# A helical minibinder on the surface of a Nudix hydrolase domain

The target was a Nudix hydrolase domain-containing protein from Actinomycetota; the sequence used may represent just one domain.

Target sequence: MTLPRISVSVKAAILHDDQVLLLSYDDHSGFHYNLPGGKAQEGENLRAAVHRKVAQETGLAVAADRLLLVTEYVPAAWNNEFGTVHKTQFTFLARPLGNTTTPRFQDPPDPIQVGFEWTPVDRLTEVYLLPRIGEPLVAALHGRLRDPFIDRW

Starting binder, 72 residues: MSEQERRKREHEKRLAEVRAQSRRLDRLVVEAQFRARKDPSPRNQEVYEFLRKEKRVLWYYLFKLEQEEFPN

Here is the predicted structure of the unmutated complex.
């Protein structure tokens, strides 16, 4: 391996009725939430990746809107607590396109996922998000985040 | 309405009811998690672990319910 690779991922803050869709998980880190999303593919622009991953993980069709924040995970800085892959994660605002806002589990299911929740924006700091972006996410949704680069996990 | 339409409506109603149960359980899990982090006593840990298990059981049931297929 002559060049290390940085994984690029996208996440969607799907906003509907002042609520954001979260996925809930239960693994070695305990019960926690994350936004829907995942790895972008080579040759795929990031907004297309948002549409694809949201459809896969929730069954919802969404339009990706503005960028909210960027998160970086450097494994060595965290003693590999969240894995060995260096990650850069782009979080977009997204809005539902279809006639439903009821998510569905993917098939095959993620073995660590235990649910979905439409969480009010002002309660995003009251749940355990991984990465821990609750405060900057709320600030970004309100248009108050001055520096969107979050170099912590 | 047709028998298939009636079965589909009953299934959708059941899904909505279980999803509502799941949302209520989520709030209980979150509250228990917060308490156990603030005060990591054996009792708070036991409540949290109990609710995690209940959530996983409910998830499994909801997942199976979602996978039921209907021809229309």

The target's site combined strand residues, including Phe31, Tyr33 and Val114 to Glu117, with a loop around Asp27 and a longer one spanning Thr102 to Gln113. The binder faced it with two helices. All structures and outcomes here were model predictions, and experiments might show something different. Each round mutated the working design, meaning the best design so far, and was judged against it.

## The outer contacts of the two helices

In round 1, the model predicted that if the binder acquired E66K, the complex would be less stable. Binder Glu66, on helix 2, had lain against target Phe105 and hydrogen-bonded to its backbone, while its own backbone bonded to target Arg104. The lysine variant could not be placed reliably. A positive charge near Arg104 was a plausible cause.

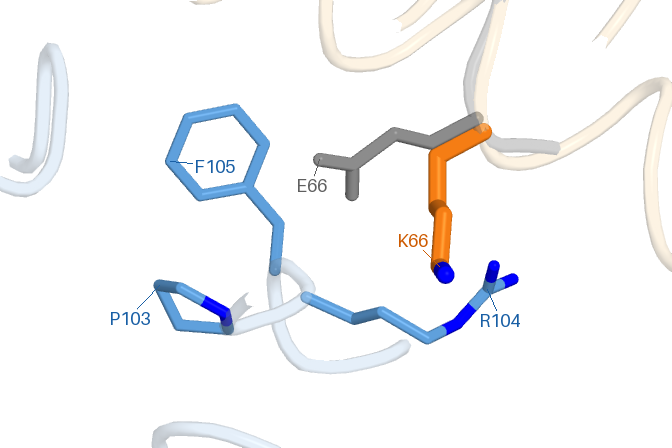
E66K overlaid on the earlier pose near target Arg104 and Phe105, with the old side chain gray, the new one orange and target residues blue. Only one of the repeated predictions is pictured each time, with dashes for its possible hydrogen bonds; the text goes by what most predictions agree on, which may be fewer bonds.

Applied to the working design in round 2, R37F favored predicted binding. Binder Arg37, on helix 1, had rested against target Tyr128, whereas the phenylalanine made no lasting target contact. Elsewhere, binder Trp59 gained contact with target Pro109, so the benefit may have been indirect. R37F was carried forward.

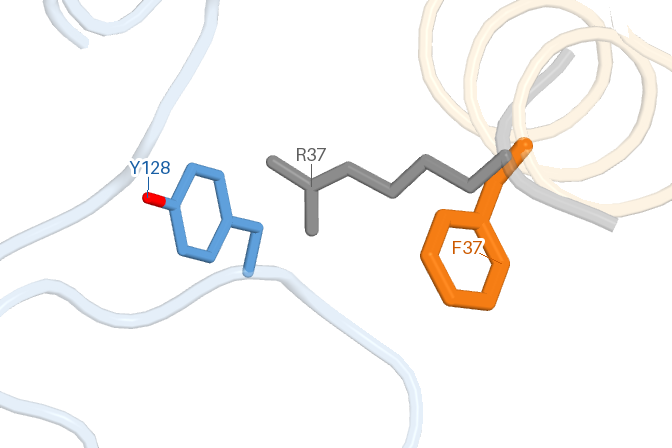
R37F beside target Tyr128.

Round 3 evaluated Q33M, which badly hurt predicted binding. Binder Gln33, on helix 1, had hydrogen-bonded to the backbone of target Phe31 and touched Tyr128. Methionine is similar in size but lacks the amide, which may explain why no trustworthy pose emerged.

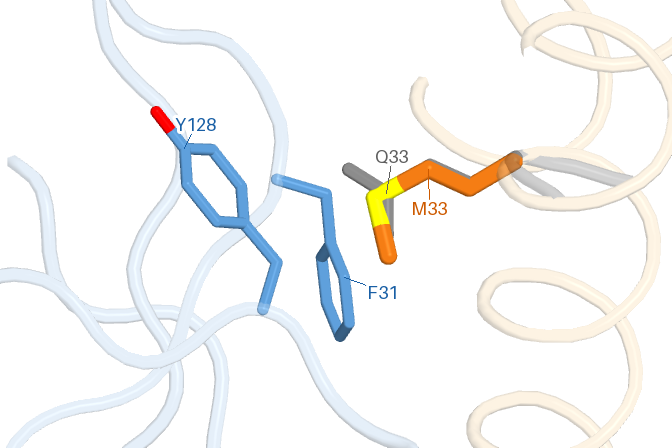
Q33M superimposed on the earlier pose, with target Phe31 and Tyr128.

## Helix 2 along the target's loops

With R52K/W59D in round 4, the complex was expected to be much less stable. Binder Arg52 had formed a salt bridge with target Asp26, bonded to the Asp27 backbone and leaned on Gly30. Binder Trp59 had covered target Phe105, Pro109, Gln113 and Val114. Lysine offers fewer hydrogen-bond donors than arginine, and aspartate suits a largely nonpolar patch poorly. Either could have left the pose as uncertain as it became.

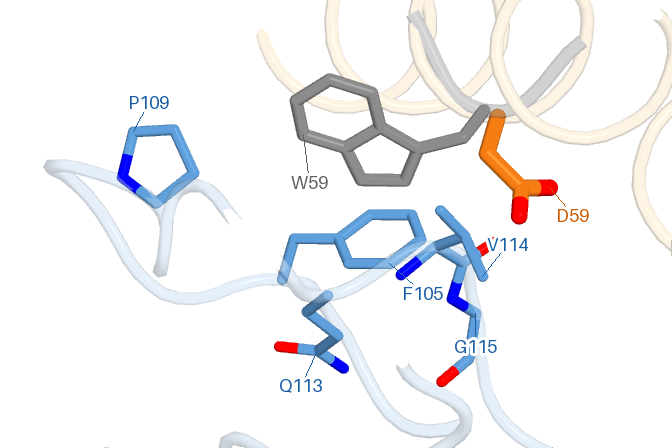
W59D set onto the earlier pose among target Phe105, Pro109, Gln113 and Val114.

In round 5, R19Q/R52M strongly disfavored binding in the model, and no dependable pose was found. Binder Arg19, on helix 1, had touched target Thr102 near the like-charged Arg104. Methionine at binder position 52 could not supply the salt bridge to target Asp26, a likely cost, though the two mutations could not be weighed separately.

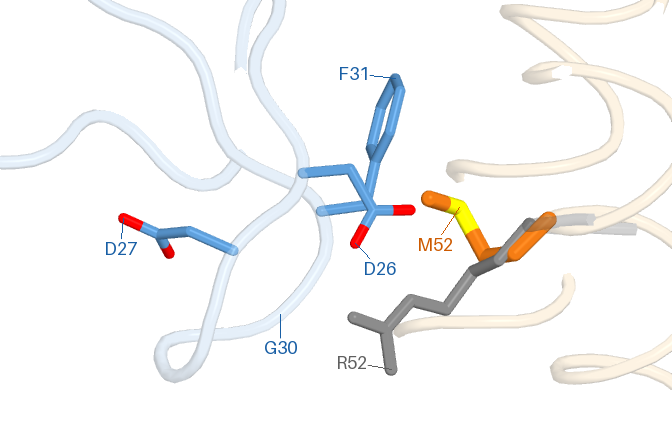
R52M overlaid on the earlier pose near target Asp26, Asp27 and Gly30.

Round 6 tested E66Y, which greatly hurt computed binding. The tyrosine met target Thr102 and Phe116 in place of the glutamate's partners, Arg104 and Phe105, and the pose shifted. Binder Arg23 reached target Glu117 and binder Lys55 reached Phe31, but binder Arg19 and Val30 left target Thr102 and Tyr33. Together with round 1, this suggested that glutamate's charge and hydrogen bonding helped position the binder.

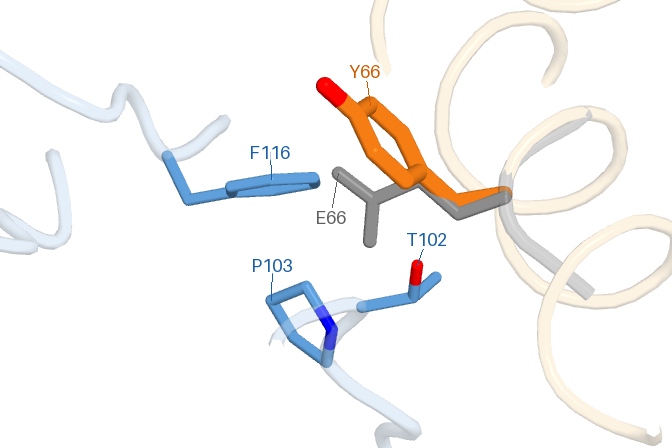
E66Y with target Thr102 and Phe116, the old binder laid onto the new pose.

Given V29Y/W59R in round 7, the binder was predicted to form a far less stable complex, with no credible pose. Binder Val29 had sat against target Phe31, where tyrosine might have been too bulky. Arginine at binder position 59 traded the broad ring over target Phe105 and Val114 for a flexible, charged chain. The blame could not be divided.

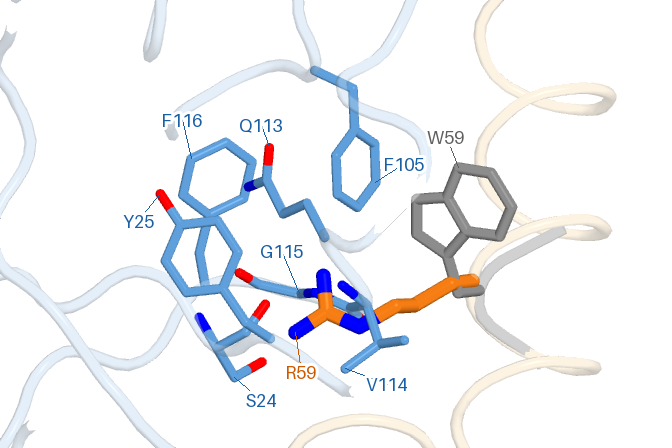
W59R superimposed on the earlier pose near target Phe105, Gln113 and Val114.

## The strand surface around target Phe31 and Val114

Introduced in round 8, K55L heavily disfavored predicted binding. Binder Lys55, on helix 2, had lain against target Val114. Leucine would seem a natural partner for valine, yet the variant could not be positioned with confidence, and the contacts did not explain why.

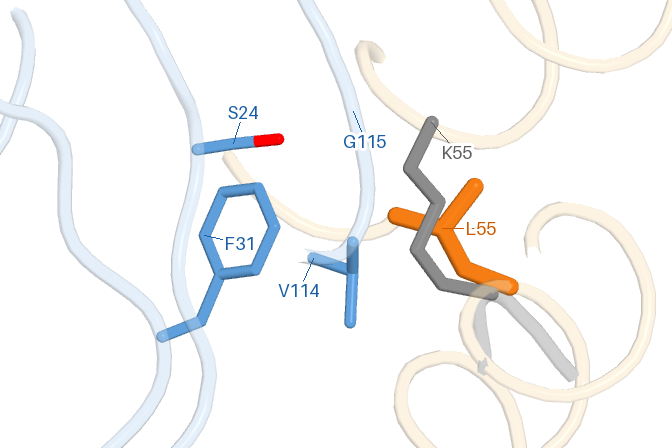
K55L set onto the earlier pose near target Phe31 and Val114.

Round 9 examined S22N, which helped modelled binding. Binder Ser22, on helix 1, had made no consistent target contact, while the longer asparagine just grazed target Val114, Gly115 and Phe116. Binder Lys55 also gained contact with target Phe31. The extra reach may have settled the binder against the strand, and S22N joined the working design.

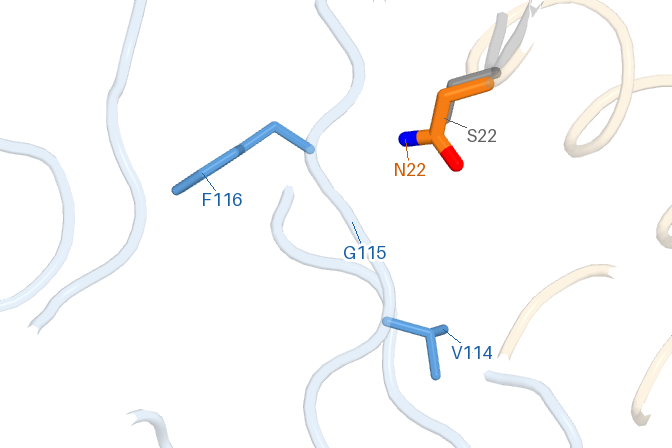
S22N beside target Val114, Gly115 and Phe116.

With L25V in round 10, the complex was computed to be much less stable. Neither residue at this helix 1 position held any contact with the target, and binder Trp59 even gained a hydrogen bond to the target Gln113 backbone. The contacts left the loss unexplained, although valine's weaker preference for helices might have mattered.

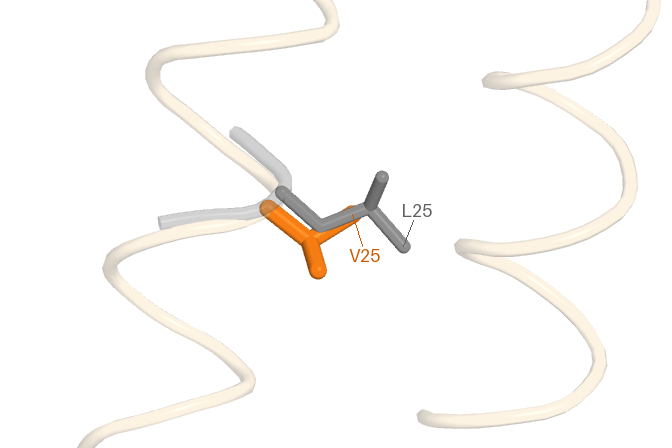
L25V, with no target residue close enough to be drawn.

Applied in round 11 to a working design that now carried Asn22, K55L again strongly disfavored predicted binding. Binder Lys55 had by then been touching both target Phe31 and Val114. Even with these nonpolar neighbors available, the leucine variant found no reliable placement.

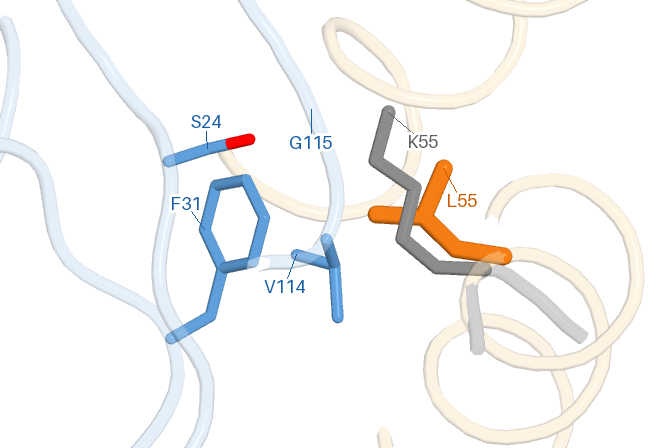
K55L overlaid on the earlier pose with target Ser24, Phe31, Val114 and Gly115.

## Polar contacts around the edge of the site

Round 12 evaluated R52F, which severely hurt predicted binding and left the pose unresolved. Phenylalanine could replace neither binder Arg52's salt bridge to target Asp26 nor its hydrogen bond to the Asp27 backbone. This mutation isolated the position, supporting the inference that the acidic loop needed a positive, hydrogen-donating partner.

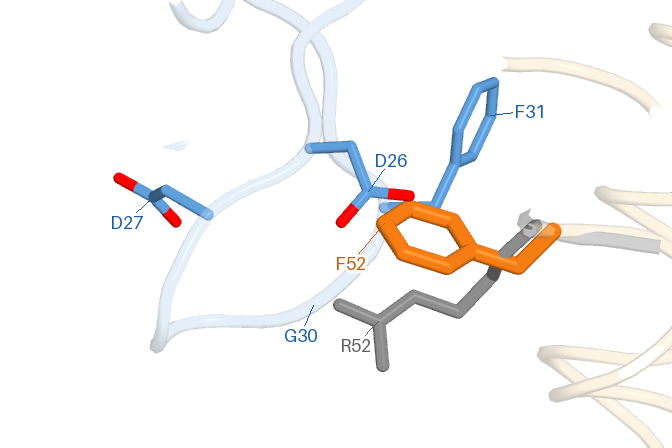
R52F superimposed on the earlier pose near target Asp26, Asp27 and Gly30.

If the binder acquired R19E, as in round 13, the complex was expected to be less stable. Reversing the charge might have created a partner for target Arg104, but the glutamate made no persistent contact, and arginine's contact with target Thr102 disappeared. Binder Glu66 also loosened from Arg104, while binder Trp59 exchanged target Pro109 for Gly115, Phe116 and a bond to the Gln113 backbone. Arginine's reach apparently outweighed any repulsion.

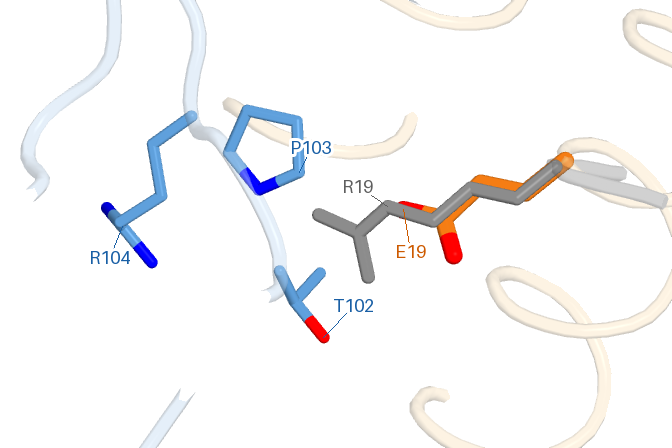
R19E near target Thr102, Pro103 and Arg104.

In round 14, Q33R sharply disfavored computed binding and gave no convincing pose. Arginine can donate hydrogen bonds, but it is longer than binder Gln33 and charged. With methionine also faring poorly, the bond to the target Phe31 backbone seemed to require both polarity and the appropriate length.

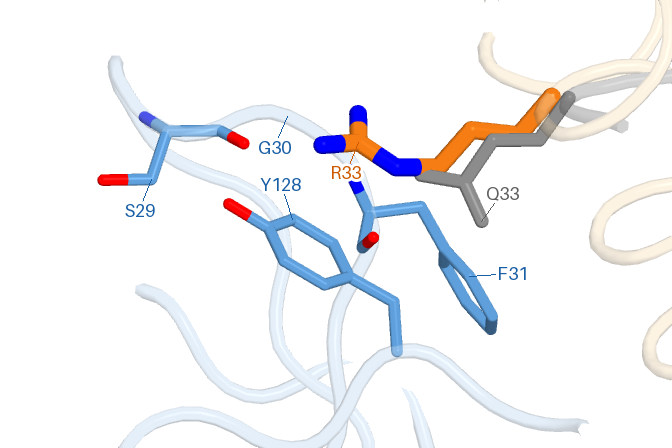
Q33R set onto the earlier pose near target Gly30, Phe31 and Tyr128.

## The helix faces opposite target Phe105 and Glu117

Round 15 assessed D26Q/K55L, which greatly helped predicted binding. Binder Asp26, on helix 1, had sat near the like-charged target Glu117. Glutamine removed that charge, hydrogen-bonded to target Ser24 and the Phe116 backbone, and nestled against Phe31 and Gly115. Binder Leu55 kept lysine's contacts with target Phe31 and Val114, and binder Asn22 gained a bond to the Val114 backbone. Both mutations were carried forward.

K55L alone had been strongly unfavorable, so its effect depended on binder position 26. Perhaps Lys55 had offset the aspartate's charge and became dispensable once that was gone. D26Q was never tested alone, so leucine's own contribution remained unknown.

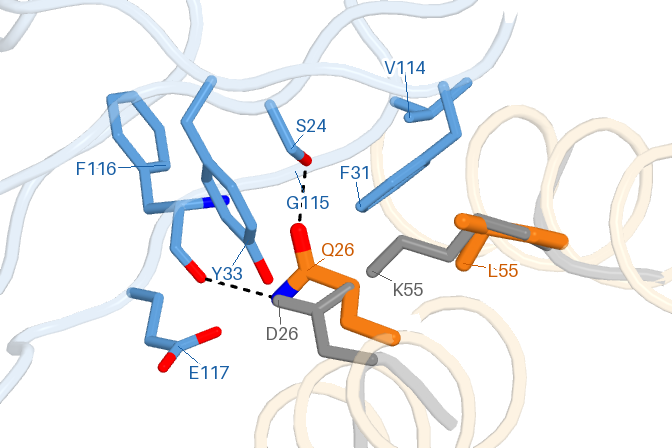
D26Q/K55L among target Ser24, Phe31, Val114, Gly115, Phe116 and Glu117.

With R23S/F63K in round 16, the complex was predicted to be about as stable as before. Binder Arg23 had only brushed target Phe116, whereas serine hydrogen-bonded to Glu117. Lysine at binder position 63 kept phenylalanine's contacts with target Phe105 and Pro109, presumably through its hydrocarbon stem. Binder Trp59 left target Pro109, gaining Gly115, Phe116 and a bond to the Gln113 backbone, while binder Arg56 and Glu66 lost bonds to target Pro111 and Arg104. Gains and losses may have cancelled, and the pair was not kept.

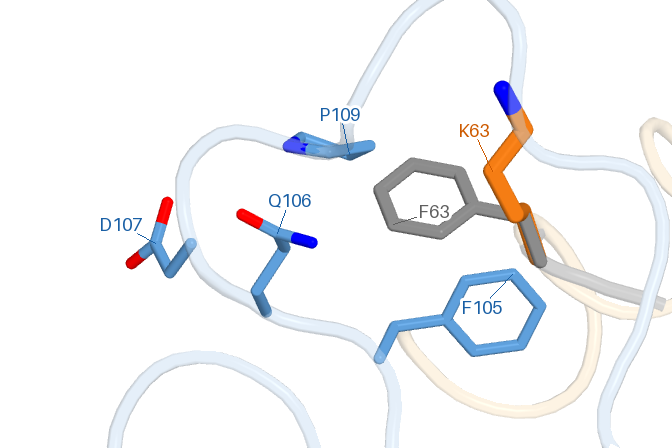
F63K near target Phe105 and Pro109.

## The interface as a whole

The best design came from round 15. It carried S22N/D26Q/R37F/K55L and had a confidently modelled interface, with predicted binding far better than at the start.

Final sequence: MSEQERRKREHEKRLAEVRAQNRRLQRLVVEAQFRAFKDPSPRNQEVYEFLRKELRVLWYYLFKLEQEEFPN

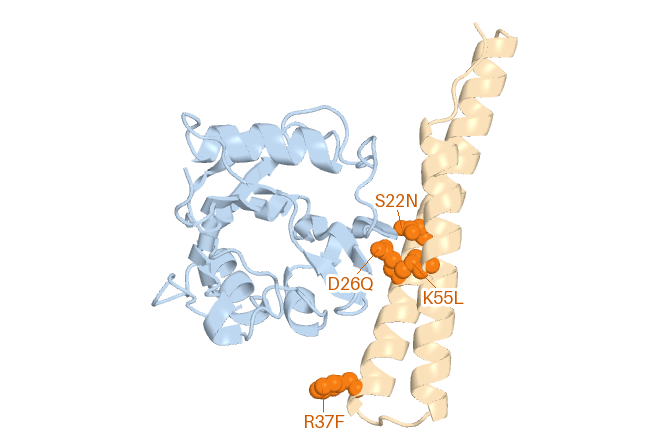
The final complex, with the target pale blue, the binder pale orange and side chains that differ from the start as orange spheres.

The predictions favored neutral amides facing the target's strands: binder Asn22 at the Val114 backbone, Gln26 at Ser24 and the Phe116 backbone, and Gln33 at the Phe31 backbone. Binder Val29, Val30, Tyr48 and Leu55 surrounded target Phe31, while Trp59, Leu62 and Phe63 covered target Phe105. Trp59 looked worth preserving, though it was only replaced in paired mutations. Around these nonpolar patches, the model preferred binder Arg52 against target Asp26, Glu66 beside target Arg104 and Phe105, and Arg19 at target Thr102. Phenylalanine was favored over arginine at binder position 37, despite making no steady contact.

The predictions argued against replacing binder Gln33, Arg52 or Glu66 with the residues tried, making position 19 acidic, shortening Leu25 to valine, or placing leucine at position 55 while the binder's position 26 remained aspartate.